# Side-chain swaps in an antibody Fv against a response regulator receiver protein

A surface that mixes acidic and nonpolar side chains poses a chemical problem: a binder has to cover the greasy parts without stripping water from carboxylates that it cannot pair. The site on this response regulator receiver protein from Desulfobulbaceae was such a surface. No binding was measured, and every structure and outcome below is a computed prediction.

Target sequence: MAKNVLIVEDEKLIGLMLAENVKELGCRVIGVVTNGQAAVRAVRNERPDAILMDISLDGTVDGIETARMIKAEGDIPILFFTGYQDPDLLSRADAVKPVGIVDKLDTTENIREAIRALLR

Starting antibody Fv: VH: QVQLVQSGAEVKKPGASVKVSCKASGYTFTDYYINWVRQATGQGLEWMGWMNPDSGGTGYAQKFQGRVTMTRNTSISTAYMELSSLRSEDTAVYYCARRPKWRFIGARYEMDVWGQGTTVTVSS VL: QSVLTQPPSVSAAPGQKVTISCSGSSSNIGRRLVYWYQQLPGTAPKLLIYSDKFRASGIPDRFSGSKSGTSATLGITGLQTGDEADYYCGTTDSGRSNTYVFGGGTKLTVL

This is the structural model for those sequences.
């Protein structure tokens, strides 16, 4: 059975790129949402098998806090993506115990390798 | 005990090619990318590109596109860098260095272990 | 011209402190992690500092790294004659397809 993946990304072209990679790995994208509130709502309504999460979501709740809120309600594996790199931000993200933290600007090969690890 | 050991010095004529080897030991070869960096005499460090030993995938600095090929043989834990159409400006010390994959904290790009360097001299 | 700008040289006496700057832009130092390398004469570079401020294994605490805005700084206290080396900053540049870039290097002389 194909796994259901939620993508949380506020940059449209990045969200489409991630969705394409998930689909090419034989998984189903249940949504691409652009903020933390929408992500929490999608998890509650559709209960994805895994989440691709932008660390630096715009809005009142960043991607790290969004992930913390989601994990408080259930153990869903999360893979973080980031274009902005700051050692303290990355330490906060690691404390959520994600599958990993991946550079948004990495190659397709590396992004797919990380998504495979998320889905195992 | 983690180390990268490179092949010996090379002397080449303009227009030739050179292939430098880099043998890894003390760690799982496919867990790290291999970068290649060169340094002309009295000059700074110049990044040439990276190679993923697991897949063989590469990314090259634009300056070297079309002239550089980075490969590996995983059965002997060895990376290779081949530079073609050599010119006198290619005279340099060539280093291999490993960098972590995405599984480490943060998307990290440090080159934590370097080979000893391979001197390539291009002269008529 | 290097993408990252370092002073070409610095000098100080044994026991003193020195800082080495590395200036970049918002597409590199401003949003990417900075790394520092030491190259002793006749040797390969060695990692000193990773991710802006963390010391690599075996590096004494008299070496430190910091970053503010688009500029990074390597600090060395208690200078020893064995610190005489070239020092390079490095990072990735998001505006150039995430390529790795080095500073031009700084030669430290311990007098």
């Amino acid at each position: 059975m194909a796994k259901n993946v939620l993508i949380v990304e506020d940059e449209k072209l990045i969200g489409l790129m991630l969705a394409e990679n998930v689909k090419e790995l034989g998984c189903r994208v249940i949504g691409v949402v652009t903020n933390g509130q929408a992500a929490v709502r999608a998890v509650r309504n559709e209960r994805p098998d895994a989440i691709l999460m932008d660390i630096s979501l715009d809005g009142t709740v960043d991607g790290i806090e969004t992930a913390r809120m989601i994990k408080a309600e259930g153990d869903i594996p999360i893979l973080f993506f980031t274009g902005y790199q700051d050692p303290d931000l990355l330490s906060r993200a690691d404390a959520v115990k994600p599958v990993g933290i991946v550079d948004k600007l990495d190659t397709t090969e590396n992004i797919r390798e990380a998504i495979r690890a998320l889905l195992r | 005990q983690v180390q990268l050991v490179q092949s010996g010095a090379e002397v080449k004529k303009p227009g030739a090619s050179v292939k430098v080897s880099c043998k890894a030991s003390g760690y799982t070869f496919t867990d790290y990318y291999i970068n290649w960096v060169r340094q002309a005499t009295g000059q700074g460090l110049e990044w040439m590109g990276w190679m993923n030993p697991d897949s063989g995938g590469t990314g090259y600095a634009q300056k070297f596109q079309g002239r550089v090929t980075m490969t590996r043989n995983t059965s002997i834990s060895t990376a290779y860098m081949e530079l073609s159409s050599l010119r006198s400006e290619d005279t340099a010390v060539y280093y291999c260095a490993r960098r972590p994959k995405w599984r480490f904290i943060g998307a990290r790009y440090e080159m934590d272990v370097w080979g000893q360097g391979t001197t390539v001299t291009v002269s008529s | 011209q290097s993408v990252l700008t370092q002073p070409p040289s610095v000098s100080a006496a044994p026991g003193q402190k020195v800082t080495i700057s590395c200036s970049g832009s918002s597409s590199n130092i401003g949003r990417r992690l900075v790394y520092w390398y030491q190259q002793l004469p006749g040797t390969a570079p060695k990692l000193l500092i990773y991710s802006d401020k963390f010391r690599a294994s075996g590096i004494p605490d008299r070496f430190s790294g910091s970053k503010s805005g688009t500029s990074a700084t390597l600090g060395i206290t208690g200078l020893q004659t064995g610190d005489e080396a070239d020092y390079y900053c490095g990072t990735t540049d998001s505006g150039r397809s995430n390529t790795y870039v080095f500073g031009g290097g700084t030669k430290l002389t311990v007098l």

Residues are numbered sequentially along each chain, not by an antibody scheme. Each step began from the best design so far, and only swaps predicted to improve on it were carried forward.

1. The first step was heavy-chain p.Trp102Leu/light-chain p.Asn98Pro. The tryptophan, in CDR-H3, had rested on target Gly100, Val102, Glu113, Ala114 and Ala117, and the asparagine, in CDR-L3, had hydrogen-bonded to target Asp103. As modeled, the pair appeared to leave binding about the same. The leucine found no steady partner, while the proline lay against target Leu105. That new nonpolar contact may have offset the loss of the indole ring.

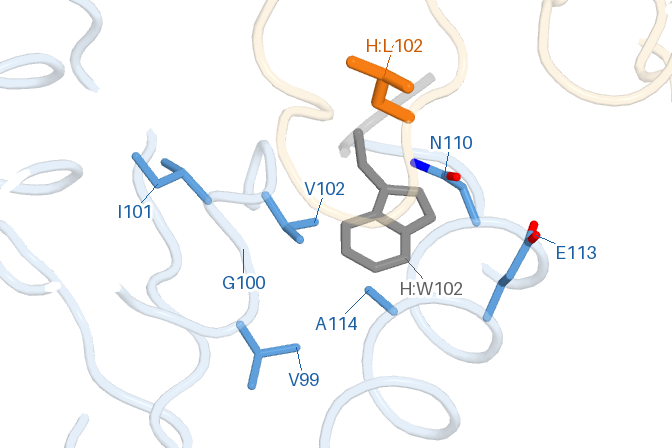
Heavy-chain p.Trp102Leu is shown near target Val102, Glu113 and Ala114, with the old side chain gray, the new one orange and target residues blue. Dashes in these pictures mark polar contacts in a single prediction; a bond that most other predictions lack is treated as absent in the text.

2. Heavy-chain p.Trp102Leu/p.Ala107Gly combined the same tryptophan swap with one at a CDR-H3 alanine that had grazed target Gln85, Leu90 and Ile101. The binder bearing both was predicted to underperform the best design so far. It could not be placed reliably on the target, so its contacts were unknown. Removing a large ring while adding a flexible glycine may have left the loop poorly anchored.

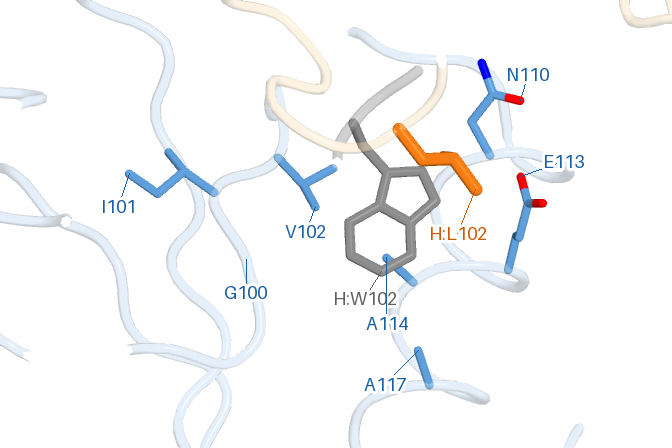
Heavy-chain p.Trp102Leu is overlaid on the earlier design's pose, beside target Val102, Glu113, Ala114 and Ala117.

3. Light-chain p.Arg31Gln/p.Arg32Ser changed two CDR-L1 arginines. The first had leaned on target Tyr84 and shared a backbone hydrogen bond with Gln85; the second had bonded to the backbone of target Gly83 and formed a salt bridge with Asp103. What this variant did to predicted binding was reduce it. No dependable pose emerged. Losing two positive charges near an acidic surface was a plausible cause, though neither swap could be blamed individually.

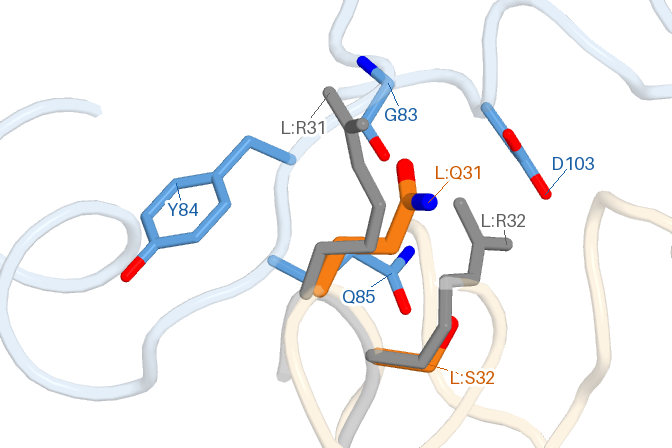
Light-chain p.Arg31Gln/p.Arg32Ser is overlaid on the earlier design's pose, with target Gly83, Tyr84, Gln85 and Asp103.

4. Heavy-chain p.Asp31Ile/light-chain p.Ser51Asp replaced a CDR-H1 aspartate with no stable target contact and a CDR-L2 serine that had brushed target Pro87. Where these swaps were made, predicted affinity climbed, and both were kept. The new residues touched no more than the old ones had. Elsewhere, heavy-chain Asp54 met target Glu113, heavy-chain Lys101 gained a backbone hydrogen bond to target Asn110, and heavy-chain Arg103 settled on target Leu90. Light-chain Arg31 let go of target Tyr84 and Gln85, and light-chain Leu33 left target Asp86. The benefit thus seemed indirect, perhaps a better seating of the heavy-chain loops.

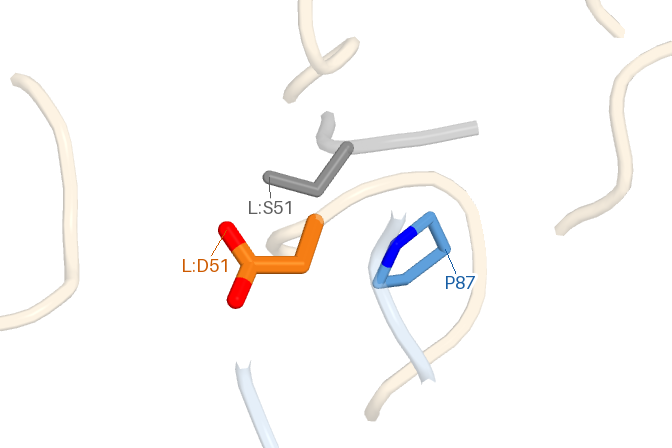
Light-chain p.Ser51Asp is shown beside target Pro87.

5. Heavy-chain p.Tyr33Lys/p.Arg108Phe altered a CDR-H1 tyrosine that had hydrogen-bonded to target Asn110 and a CDR-H3 arginine that had paired with target Asp94. Once the swaps were made, the modeled interaction was about as strong as before. The lysine held no steady contact, the phenylalanine lay against Asp94, and light-chain Phe54 reached target Ser91. Added packing may have made up for the lost polar bonds.

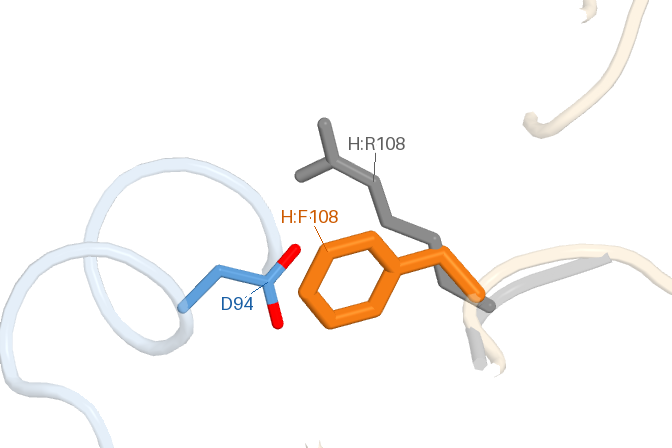
Heavy-chain p.Arg108Phe is shown with target Asp94.

6. Heavy-chain p.Asn52His/p.Arg108Tyr changed the same arginine, along with a CDR-H2 asparagine that had hydrogen-bonded to target Glu113. Against the best design so far, this variant lost on predicted affinity. The histidine bonded to and rested on target Glu109 instead, the tyrosine found no lasting partner, and heavy-chain Asp54 no longer packed against Glu113. A looser hold on Glu113, with nothing replacing the Asp94 salt bridge, probably contributed.

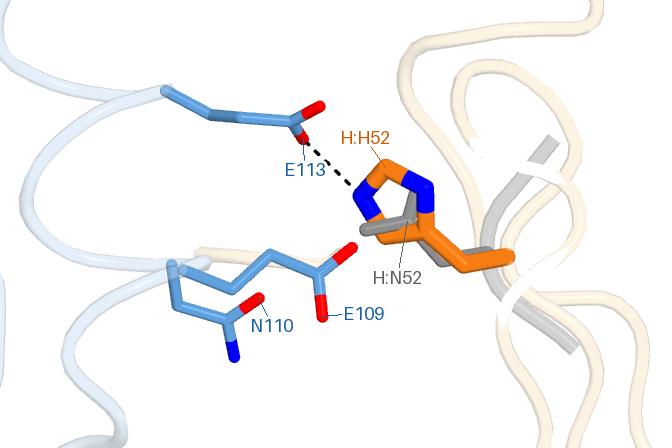
Heavy-chain p.Asn52His is shown with target Glu109, Asn110 and Glu113.

7. Light-chain p.Arg32Gln put a neutral amide in place of the arginine that had formed a salt bridge with target Asp103. This single swap appeared to leave modeled binding essentially unaffected. The glutamine only skimmed target Gln85, and light-chain Phe54 picked up target Ser91. The salt bridge seemed dispensable here, perhaps because its attraction barely repaid the cost of removing water from both charges.

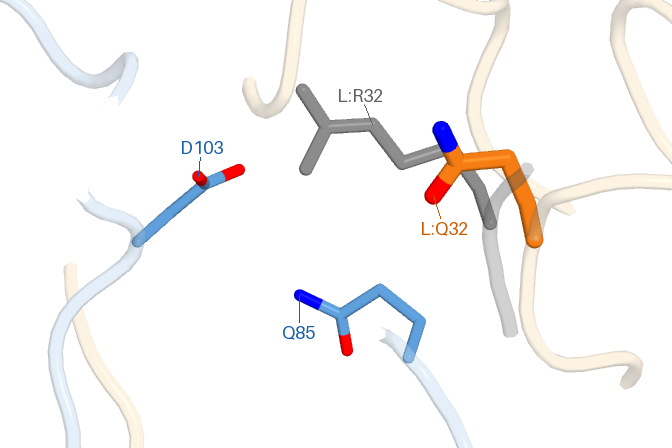
Light-chain p.Arg32Gln is shown with target Gln85 and Asp103.

8. Heavy-chain p.Asn52Pro/p.Trp102Glu replaced the asparagine bonded to target Glu113 and the tryptophan that by then covered target Val102, Asn110, Glu113, Ala114 and Ala117. The binder bearing these swaps was predicted to fall far short of the best design so far. Its pose moved, the glutamate made no stable contact, and the proline merely grazed target Thr107 and Asn110. Heavy-chain Asp54, Ser55 and Lys101 lost contacts, although heavy-chain Tyr33 and Tyr109 gained hydrogen bonds to target Asp106 and Asp103, respectively. A carboxylate was probably ill suited to a nonpolar patch beside Glu113, and proline could not donate the asparagine's hydrogen bond.

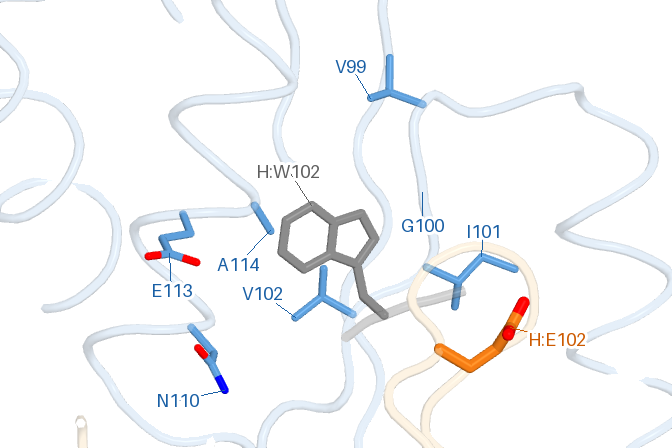
Heavy-chain p.Trp102Glu is shown near target Val102, Asn110, Glu113 and Ala114.

9. Heavy-chain p.Trp50Asn exchanged a CDR-H2 tryptophan that had made no consistent contact with the target. What the swap did to computed binding was improve it, and it was carried forward. The asparagine made no consistent contact either. Light-chain Phe54 gained target Ser91, while heavy-chain Lys101 lost its backbone bond to target Asn110. These contacts did not explain the gain, though less bulk may have let neighboring loops settle.

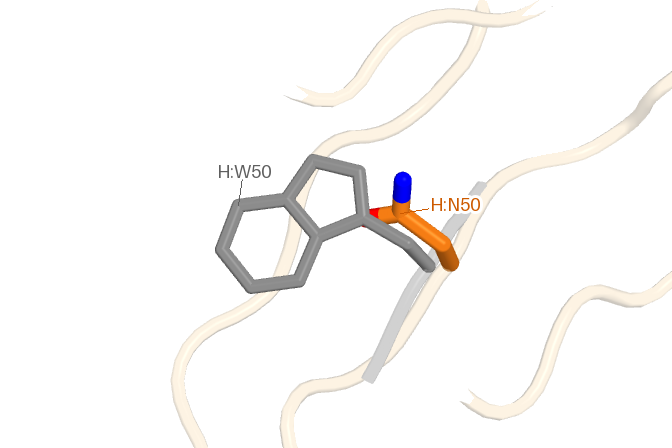
Heavy-chain p.Trp50Asn is shown with no target residue near enough to draw.

10. Next came heavy-chain p.Arg103Tyr/light-chain p.Phe54Tyr. The CDR-H3 arginine had lain along target Leu90 and Ile101, paired with Asp94 and shared a backbone hydrogen bond with Ile101; the CDR-L2 phenylalanine had covered target Pro87 and Ser91. Once both were swapped, the predicted interaction was undermined. In a shifted pose, heavy-chain Tyr103 only brushed target Val99 and Gly100, and light-chain Tyr54 kept just Pro87. Heavy-chain Tyr33, Lys101 and Trp102 gained packing, but heavy-chain Asp54 lost its hold on target Glu113 and Arg116. The likelier culprit was the loss of arginine's long nonpolar stem and charged tip, although the swaps were not separated.

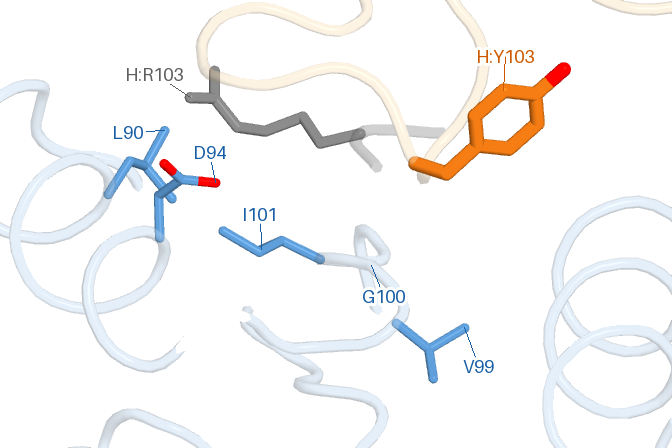
Heavy-chain p.Arg103Tyr is shown with target Leu90, Asp94, Val99, Gly100 and Ile101.

11. Heavy-chain p.Ile31Gly/p.Tyr33Ser shortened two CDR-H1 residues: an isoleucine without a steady partner and the tyrosine bonded to target Asn110. Against the best design so far, the variant lost on expected affinity. Neither new residue engaged the target. Because the same hydrogen bond had vanished without net cost in step 5, reduced bulk or a floppier loop seemed a better explanation than that bond alone.

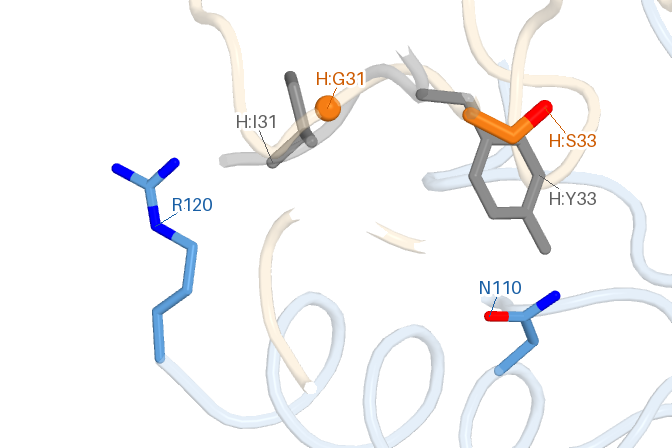
Heavy-chain p.Ile31Gly/p.Tyr33Ser is shown with target Asn110 and Arg120.

12. Heavy-chain p.Asp54Trp/p.Lys101Tyr exchanged two charges for aromatic rings. The CDR-H2 aspartate had formed a salt bridge with target Arg116 while touching the like-charged Glu113, and the CDR-H3 lysine had paired with that glutamate. As modeled, the swaps appeared to impair binding severely. The tryptophan lay on Arg116 and the tyrosine on target Asn110 and Glu113, but both salt bridges were gone, as was the bond from heavy-chain Asn52 to Glu113. The rings probably covered charged groups without satisfying them.

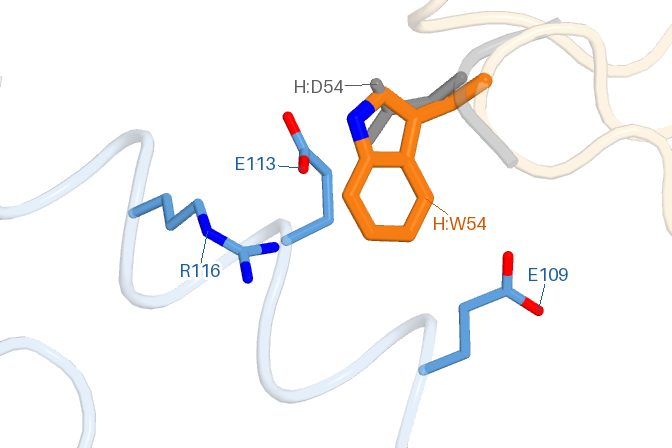
Heavy-chain p.Asp54Trp is shown with target Glu109, Glu113 and Arg116.

13. Heavy-chain p.Trp102Leu was then made alone, at a point when the indole sat on target Val102, Glu113 and Ala114. The binder bearing it was predicted to underperform the best design so far by a wide margin. The leucine held no stable contact, the pose moved, and heavy-chain Asp54 and Ser55 lost contacts with target Glu113, Arg116 and Glu109. The broad ring therefore seemed to anchor the neighboring polar contacts too. The tie in step 1 may have depended on the accompanying proline or on the earlier background.

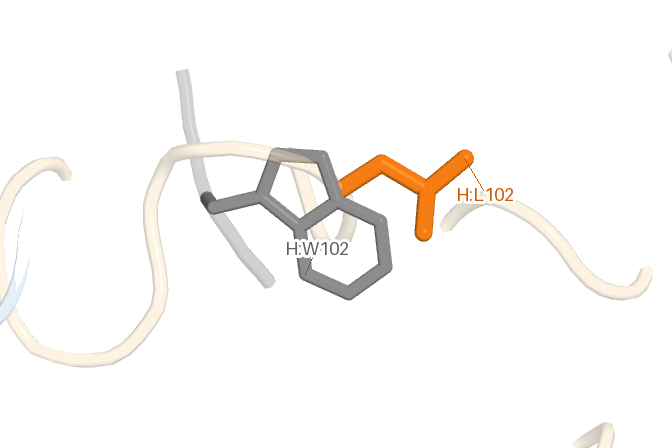
Heavy-chain p.Trp102Leu is shown with the old binder overlaid on the new pose and no target residue near enough to draw.

14. Heavy-chain p.Ile105Asp/light-chain p.Gly95Ala changed a CDR-H3 isoleucine that had skimmed target Lys97, Pro98 and Val99, and a CDR-L3 glycine with no steady contact. Where these swaps were made, predicted affinity climbed steeply, and both were kept. Neither new residue made a lasting contact. Heavy-chain Trp102, however, gained packing and hydrogen bonds with target Asn110, including its backbone, while heavy-chain Tyr33 lost its bond there. A better-seated tryptophan, longer-range attraction to Lys97 or a stiffer CDR-L3 could each have helped, and neither swap could be credited alone.

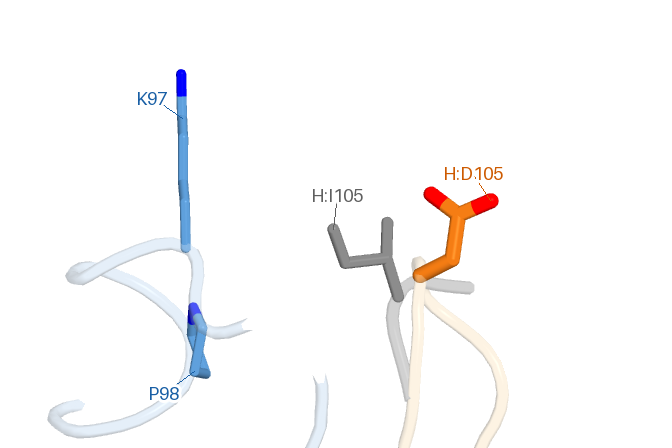
Heavy-chain p.Ile105Asp is shown with target Lys97 and Pro98.

The best design overall came from step 14 and was predicted to bind far better than the start. It carried heavy-chain p.Asp31Ile/p.Trp50Asn/p.Ile105Asp and light-chain p.Ser51Asp/p.Gly95Ala.

Final sequence: VH: QVQLVQSGAEVKKPGASVKVSCKASGYTFTIYYINWVRQATGQGLEWMGNMNPDSGGTGYAQKFQGRVTMTRNTSISTAYMELSSLRSEDTAVYYCARRPKWRFDGARYEMDVWGQGTTVTVSS VL: QSVLTQPPSVSAAPGQKVTISCSGSSSNIGRRLVYWYQQLPGTAPKLLIYDDKFRASGIPDRFSGSKSGTSATLGITGLQTGDEADYYCGTTDSARSNTYVFGGGTKLTVL

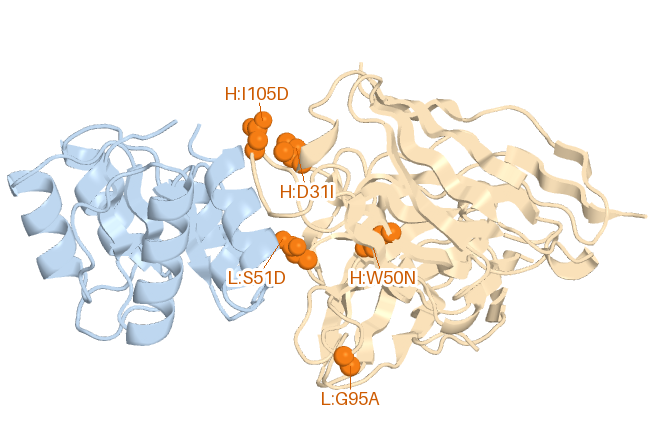
The whole final complex is shown with the target pale blue, the binder pale orange and side chains that differ from the start as orange spheres.

The final interface was modeled with confidence. Above all, the predictions favored tryptophan at heavy-chain position 102, spread over target Val102, Ala114, Ala117 and Leu118 and hydrogen-bonded to Asn110. Around it, they favored hydrogen-bond donors and positive charges facing the target's acids: heavy-chain Asn52 and Lys101 at target Glu113, heavy-chain Ser55 at target Glu109, and heavy-chain Arg103 at target Asp94, with its stem along Leu90 and Ile101. Light-chain Leu33, Asp52, Lys53 and Phe54 surrounded target Pro87, with the lysine also pairing with target Asp88, though this patch was little tested. The salt bridges of light-chain Arg32 and heavy-chain Arg108 looked more replaceable.

The predictions argued against a smaller or acidic residue in place of the anchoring tryptophan. On the evidence of paired swaps, they also disfavored aromatic replacements for the polar residues around target Glu113 or for heavy-chain Arg103, paring down CDR-H1, and removing both CDR-L1 arginines. Every predicted gain came from positions with little or no target contact, so the favored approach was to keep the central contacts and vary the residues around them.